# A helical minibinder against a DUF4440 protein

## How the starting design sits

The target is a DUF4440 domain-containing protein from an Acidobacteriota bacterium. All structures and binding effects here are model predictions, and experiments might show something different.

Target sequence: MALSLTPTIAATSKSFLLFFADDVEFYHDQGGVTLGRAALTDSIKKNICDKVTRELVPGTLQVHYMKGYGAVEMGVHRFHHPGHEDTEGVGEASFIHLWQYKDGAWKITRVISYDHHSAQKK

Starting binder, 63 residues: MSELSKEERLAGLAAIAFTIIKYGSKEEKKGFLENLKIFLEESDPFVRETVKKLIKEVEKSLQ

The two are predicted to dock like this:
């Protein structure tokens, strides 16, 4: 999940935005590609920060160490549109975050969000 | 899914931390500690307290 690094948490905390690399790339199966932290930050602020809450689906979070590079993080998250549930419903998507250790710091270099669909669980 | 706890919202950061604890080099652990320390100034107490716990775990792994 990276709730600490998801768009919802990033919208409420500048510290979480700093985990994204300057040249981060975000690949969304329905929204296309966003390149760079500045563009990603703008997209989060415009589309997420007052409109969507996000949660990890229990049991789906996995992290695997990638020797010599960093780690891969993956899971499934659900998103809710407060005040618009009757028109937008609850969505669900899979995510991958690629973390790199470089120059003494850990950064997310790639975000993949895919398999977006309507969730039917309560 | 009803209302989620703030700690569940930080689950990804915790999962990365424990992966680094288990597999990471000394330098990788030290680097992640510096990332975590940024969060000690967060206004949200759930974030601060969760990160303090993660810092302790990473530091313990460096002993």
């Amino acid at each position: 999940m990276a709730l600490s690094l998801t768009p919802t948490i990033a919208a409420t905390s500048k510290s979480f935005l700093l985990f994204f690399a300057d040249d981060v790339e975000f690949y969304h199966d329905q929204g296309g590609v966003t390149l760079g932290r500045a563009a990603l930050t703008d997209s989060i602020k415009k589309n997420i920060c007052d409109k969507v809450t996000r949660e990890l689906v229990p049991g789906t979070l996995q992290v695997h160490y990638m020797k010599g590079y960093g780690a891969v993080e993956m899971g499934v998250h659900r998103f809710h549109h407060p005040g618009h549930e009757d028109t937008e419903g609850v969505g669900e998507a899979s995510f991958i975050h690629l973390w790199q250790y470089k120059d003494g710091a850990w950064k997310i270099t790639r975000v993949i969000s895919y398999d977006h669909h309507s969730a039917q669980k309560k | 899914m009803s209302e989620l706890s703030k700690e569940e919202r930080l689950a990804g950061l915790a999962a990365i931390a424990f992966t680094i604890i288990k597999y990471g080099s000394k330098e990788e652990k030290k680097g992640f500690l510096e990332n975590l320390k940024i969060f000690l100034e967060e206004s949200d107490p759930f974030v601060r307290e969760t990160v303090k716990k993660l810092i302790k775990e990473v530091e313990k792994s460096l002993q």

The binder meets the target mainly through its first two helices. In helix 1, Ala15, Ile16, Thr19, Ile20 and Tyr23 cover the target's Leu61, Val63, Tyr65, Trp99 and Trp106. In helix 2, Glu28, Phe32 and Asn35 gather around the target's Trp106, while Ile38 and Phe39 reach the target helix bearing Ser15, Phe16 and Phe19.

Each mutant is made from, and compared with, the current lead, which is the best design so far. Swaps always refer to binder residues.

## Early helix 1 and the middle of helix 2

What happens to binding when the binder carries Leu10→Gln/Asn35→Ile? It probably deteriorates sharply, and the mutant cannot be placed reliably on the target. Leu10 only grazes the target's Leu3 and Phe16, but Asn35 lies against target Phe19 and Trp106 and hydrogen-bonds to the Trp106 backbone. Isoleucine cannot make that bond, a plausible cause, although the two swaps are not separated here.

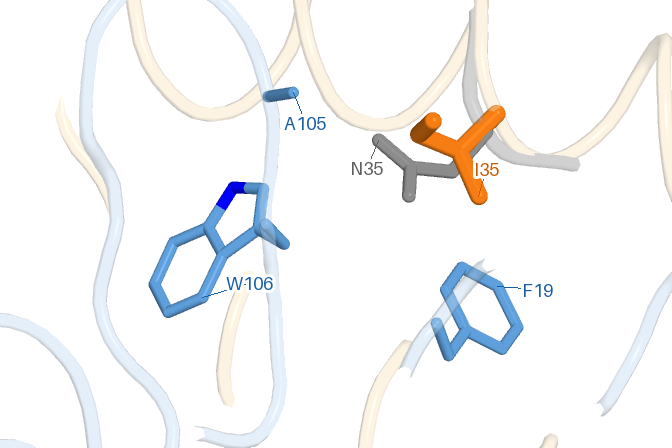
Asn35→Ile overlaid on the earlier pose, with the old side chain gray, the new one orange and target Phe19, Ala105 and Trp106 blue. Here and below, any dashes link polar atoms that lie close in one sampled model; only those that persist from model to model count as bonds in the text.

Does Glu8→Lys/Ala11→Thr make the binder hold the target better? No, predicted binding is far worse, with no dependable pose. Both original residues brush the target's Leu3, and Ala11 also skims its Leu56 and Leu61. The swaps reverse a charge and add a β-branched side chain to a helix, but such light contacts do not explain so large a loss.

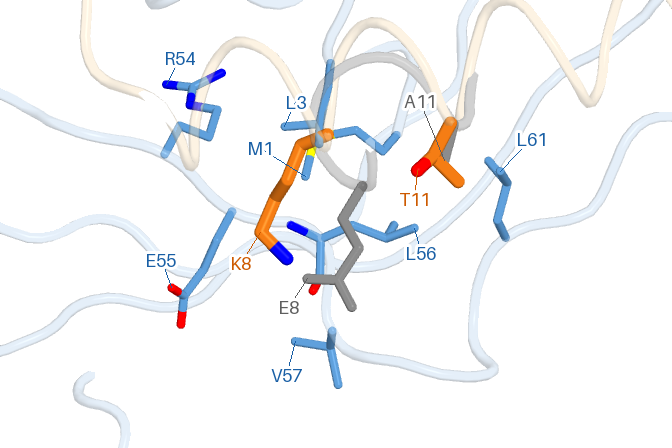
Glu8→Lys/Ala11→Thr overlaid on the earlier pose, near target Leu3, Arg54, Glu55, Leu56 and Leu61.

Does Gly12→Ala hurt or help? Neither, according to the prediction. Gly12 lightly touches the target's N-terminal residues, Leu61 and Glu73, and alanine keeps only the last two. The pose shifts, bringing binder Glu27 against target Tyr101 while binder Phe39 loses contact with target Ser15 and Phe16. The extra methyl seems tolerated, but it is not carried forward.

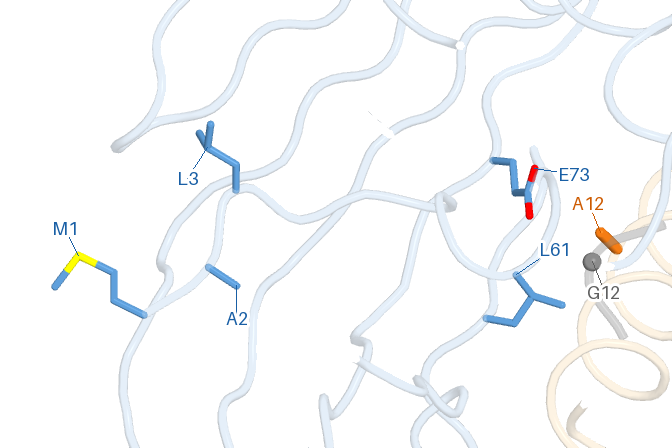
Gly12→Ala near target Ala2, Leu3, Leu61 and Glu73.

If Asn35→Ala were made alone, would binding suffer? Yes, it is expected to suffer badly, and no convincing complex forms. Alanine gives up the hydrogen bond to the target's Trp106 backbone and much of the bulk that meets Phe19. Since the larger isoleucine also appears in a mutant that fares poorly, the polar amide is likely what matters.

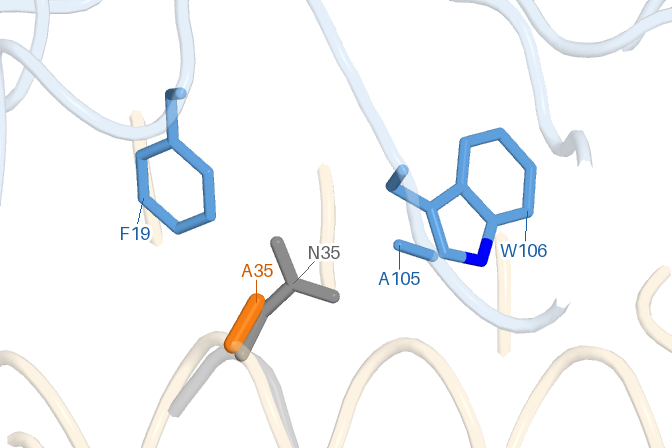
Asn35→Ala overlaid on the earlier pose, beside target Phe19, Ala105 and Trp106.

## Along helix 1

How does binding respond to Ile20→Phe/Ser25→Asp? It probably falls steeply, leaving the pose uncertain. Ile20 rests against the target's Trp106, while Ser25, in the following loop, just reaches target Tyr65. A rigid ring may crowd the tryptophan, or the new charge may disturb the loop, and this pair cannot tell us which.

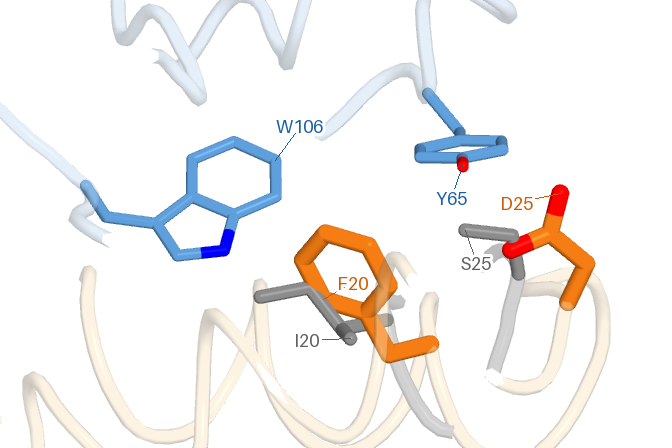
Ile20→Phe/Ser25→Asp with target Tyr65 and Trp106.

Does Ala11→Gln improve binding? No, predicted binding stays about the same. Like alanine, glutamine only skims the target's Leu56 and Leu61. As the pose shifts, binder Glu8 meets target Glu55, and binder Arg9 stops resting on target Leu3. Position 11 appears to have room for a longer side chain without profiting from it, so alanine stays.

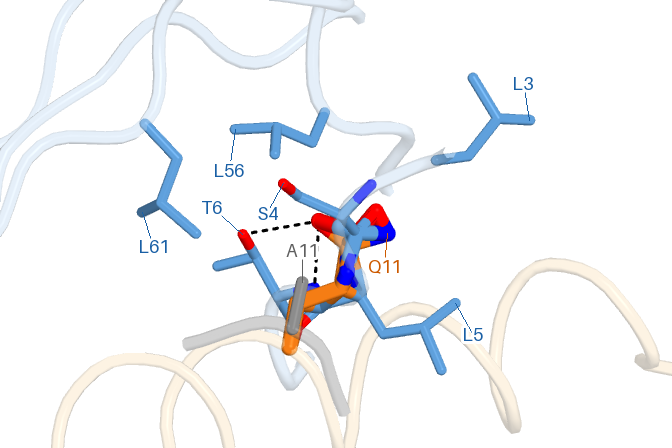
Ala11→Gln near target Leu3, Leu56 and Leu61.

Is Ile20→Glu a help or a hindrance? It is predicted to hurt greatly, and the binder finds no trustworthy position. A carboxylate replaces the hydrocarbon that lies against the target's Trp106. Burying a charge there would cost it its water, which suggests that this site needs a nonpolar side chain.

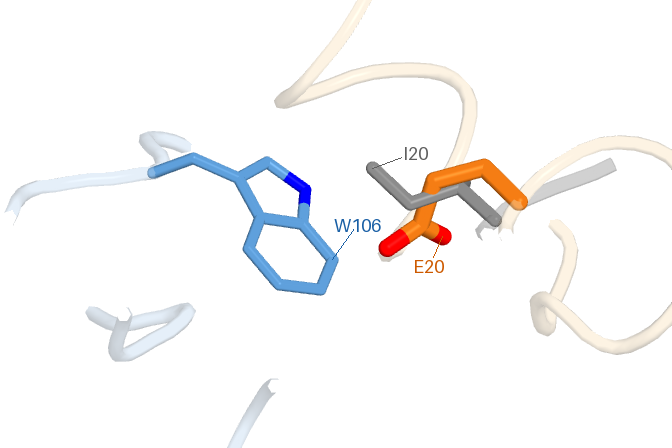
Ile20→Glu overlaid on the earlier pose, beside target Trp106.

Would binding suffer with Thr19→Ser/Val47→Ile? Yes, computed binding is worse. Thr19 fits against the target's Val63 and Tyr65, whereas serine, a methyl smaller, only grazes them and His64 in a shifted pose. Position 47, in helix 3, has no lasting target contact with either side chain. The missing methyl is the likelier cause, though an indirect effect of Ile47 remains possible.

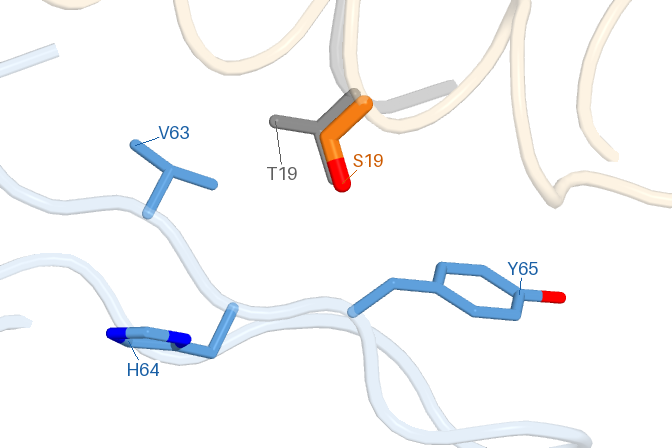
Thr19→Ser beside target Val63, His64 and Tyr65.

## Helix 2 and its neighbors

What becomes of binding with Glu28→Phe/Glu42→Leu? It probably deteriorates severely, and the docking is unreliable. Glu28 hydrogen-bonds to the target's Tyr65, lies among Tyr65, Tyr101 and Trp106, and bonds through its own backbone to Trp106. Glu42, in the loop after helix 2, hydrogen-bonds to target Ser13 and Ser15. Neither replacement side chain can form these bonds, so either swap could be responsible.

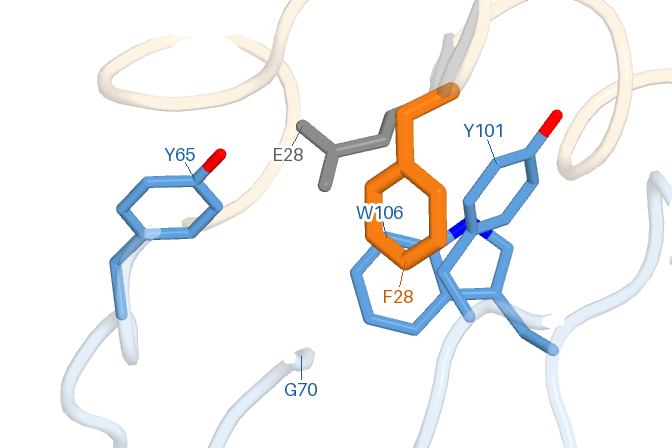
Glu28→Phe overlaid on the earlier pose, among target Tyr65, Tyr101 and Trp106.

Does Lys6→Arg/Ile16→Val/Glu27→Ala/Gly31→Ala strengthen binding? Yes, predicted binding goes up, and this mutant becomes the current lead. Position 6 stays clear of the target, and Val16 keeps isoleucine's contacts with target Val63 and Trp99. The pose shifts and Ala27 loses Glu27's backbone hydrogen bond to target Tyr101, but Ala31 now sits against that ring, which glycine hardly reached. Alanine also favors a helix more than glycine does. Both effects may contribute, though no single swap can take the credit.

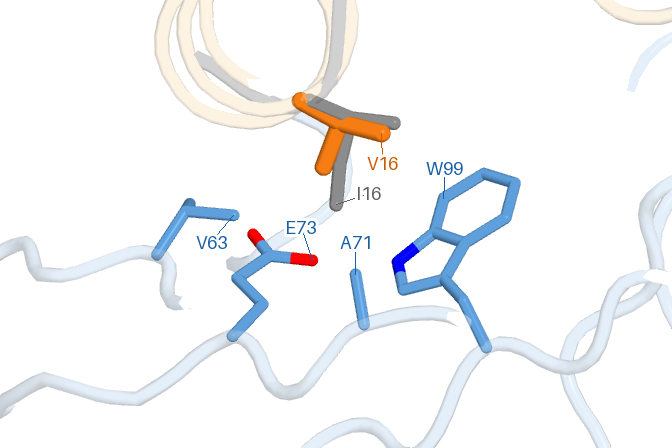
Ile16→Val among target Val63, Ala71, Glu73 and Trp99.

Does Leu13→Ile/Ile38→Leu hurt or help? It is predicted to help, and both swaps join the current lead. Leu13 meets the target's Phe19, and Ile13 adds Phe16. Ile38 lies against target Ser15, whereas Leu38 hydrogen-bonds to it through the binder backbone and reaches target Leu18 and Phe19. Moving the branch points seems to fit this hydrophobic helix face better, though the two contributions cannot be separated.

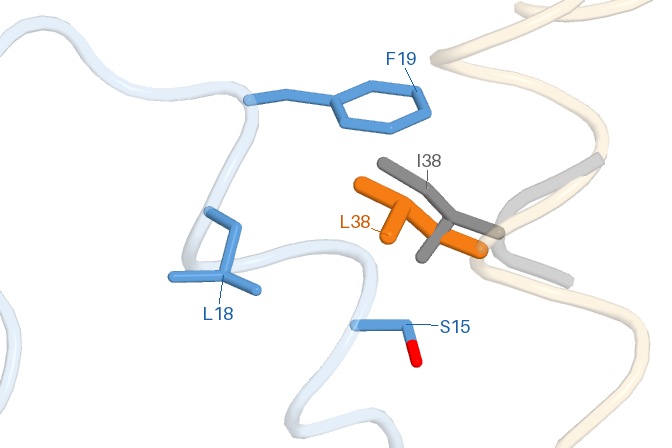
Ile38→Leu beside target Ser15, Leu18 and Phe19.

If Phe39→Leu were made, would binding suffer? No, it is expected to improve, and the swap is kept. Leucine preserves the contacts with target Phe16 and Phe19 and adds Ser15, even as binder Glu42 loses its hydrogen bond to that serine. A smaller, more flexible side chain may settle between the target's rings more easily than another ring does.

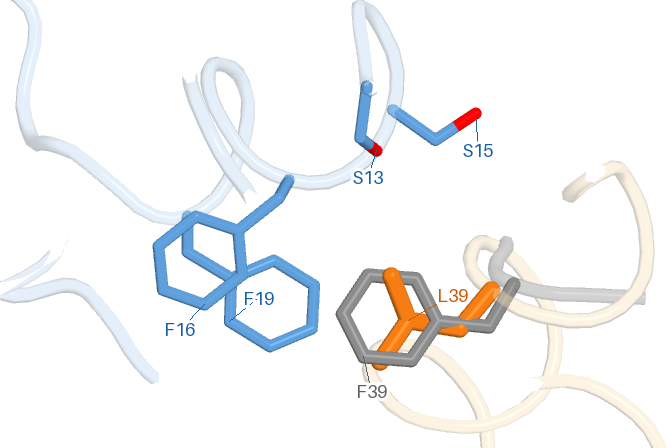
Phe39→Leu with target Ser13, Ser15, Phe16 and Phe19.

What happens with Tyr23→Arg/Glu28→Ser/Leu38→Ile/Glu42→Ala? Binding probably drops a long way, and no credible pose remains. The swaps remove Tyr23's ring from target Tyr65, shorten the Glu28 side chain that bonds to the same tyrosine, and take away Glu42's bond to target Ser13. They also undo Leu38, although earlier designs dock with isoleucine there. With so much changed, the blame cannot be assigned.

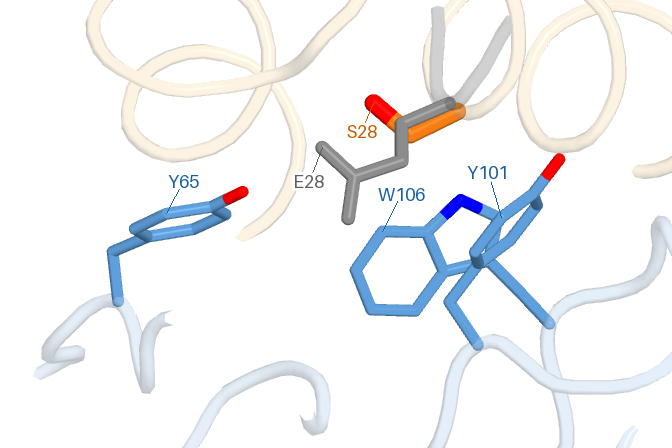
Glu28→Ser overlaid on the earlier pose, among target Tyr65, Tyr101 and Trp106.

## Positions 35 and 9

Does Asn35→Gln make the binder bind better? No, modelled binding is about level, so asparagine stays. Glutamine keeps the contact with target Phe19 and the bond to the Trp106 backbone, and also lies against Ala105 and Trp106. Nearby contacts are traded, with binder Phe32 gaining target Phe19 and binder Leu38 losing it. Set beside alanine and isoleucine, this supports the need for an amide.

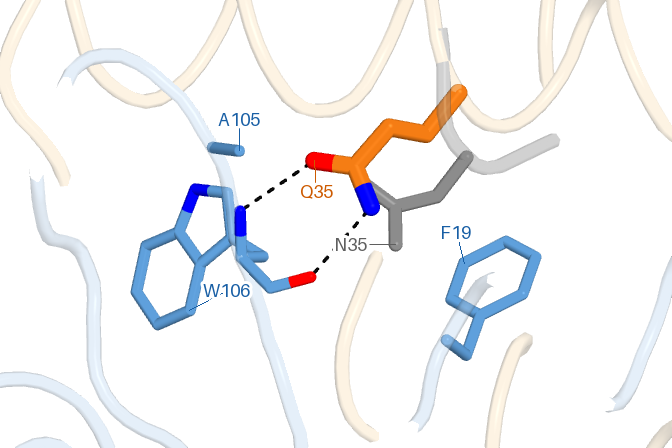
Asn35→Gln beside target Phe19, Ala105 and Trp106.

Is Arg9→Met/Asn35→Gln helpful or harmful? It is predicted to hurt, and the binder adopts a different pose. In the current lead, Arg9 lies against the target's Thr8 and Ile9, but Met9 meets target Asp29, Ile112 and Tyr114. Gln35 leaves target Phe19 and Trp106 for Met74 and a hydrogen bond to Tyr114. These new contacts apparently fail to make up for the old ones.

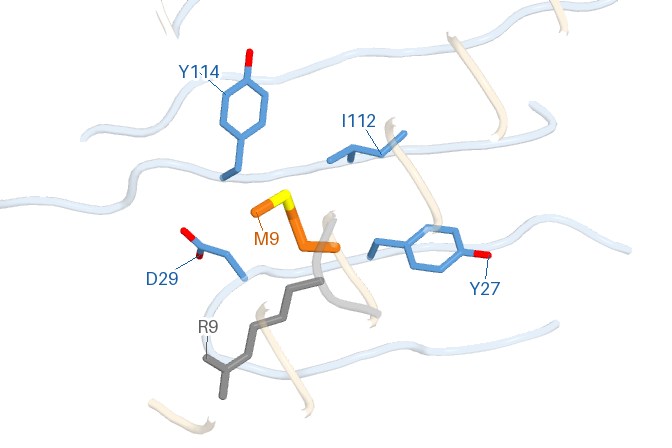
Arg9→Met with the old binder overlaid on the new pose, near target Tyr27, Asp29, Ile112 and Tyr114.

Would Arg9→Met alone weaken binding? No, it is expected to hold steady, and the swap is not kept. In a shifted pose, methionine retains target Thr8 and trades Ile9 for Phe16 and Phe20, while binder Glu8 forms a salt bridge with target Arg54. Met9 and Gln35 are thus each tolerated alone but unfavorable together, for reasons the contacts leave unclear.

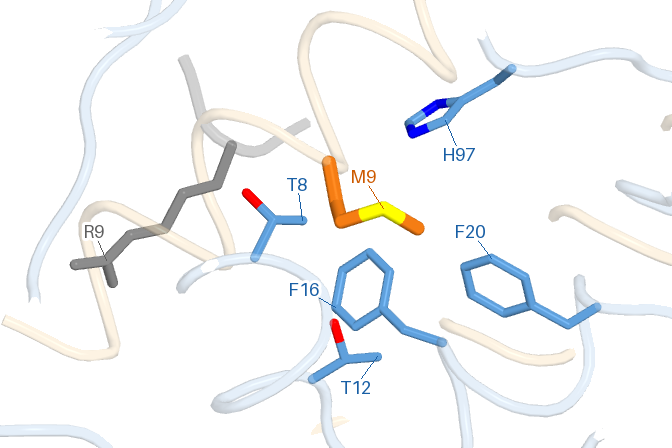
Arg9→Met with the old binder overlaid on the new pose, near target Thr8, Thr12, Phe16 and Phe20.

## The whole interface

The best design is the lead established by Phe39→Leu, and it carries Lys6→Arg/Leu13→Ile/Ile16→Val/Glu27→Ala/Gly31→Ala/Ile38→Leu/Phe39→Leu. It is predicted to bind far better than the start, with a confidently modelled interface.

Final binder: MSELSREERLAGIAAVAFTIIKYGSKAEKKAFLENLKLLLEESDPFVRETVKKLIKEVEKSLQ

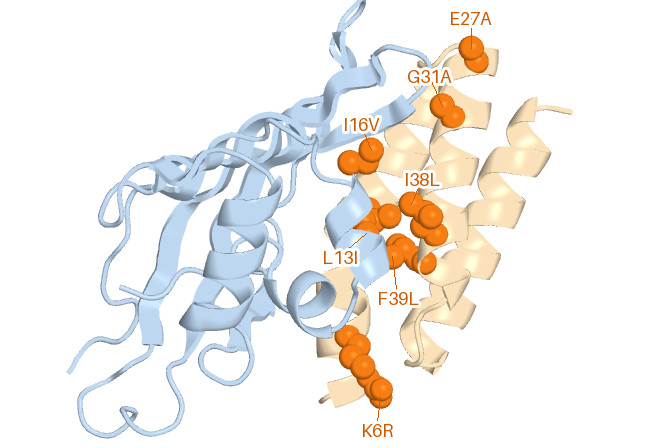
The final complex, with the target pale blue, the binder pale orange and side chains that differ from the start as orange spheres.

The predictions favor aliphatic side chains against the target's Phe16, Leu18 and Phe19, supplied by binder Ile13, Leu38 and Leu39. Across the target's strands, they favor nonpolar contact from binder Ala15, Val16, Thr19 and Tyr23 with Leu61, Val63, Tyr65 and Trp99. Binder Ile20 and Phe32 cover target Trp106, and the small Ala31 meets target Tyr101.

Among polar contacts, the best supported is an amide at binder position 35, asparagine or glutamine, bonding to the target's Trp106 backbone. Binder Glu28 and Glu42, which bond to target Tyr65 and Ser13, also look worth keeping, though they are only ever changed together.

The predictions argue against a negative charge at binder position 20, the loss of the amide at 35, and the pairing of Met9 with Gln35. Less certainly, they discourage a ring at 20, a smaller side chain at 19, and Lys8 together with Thr11.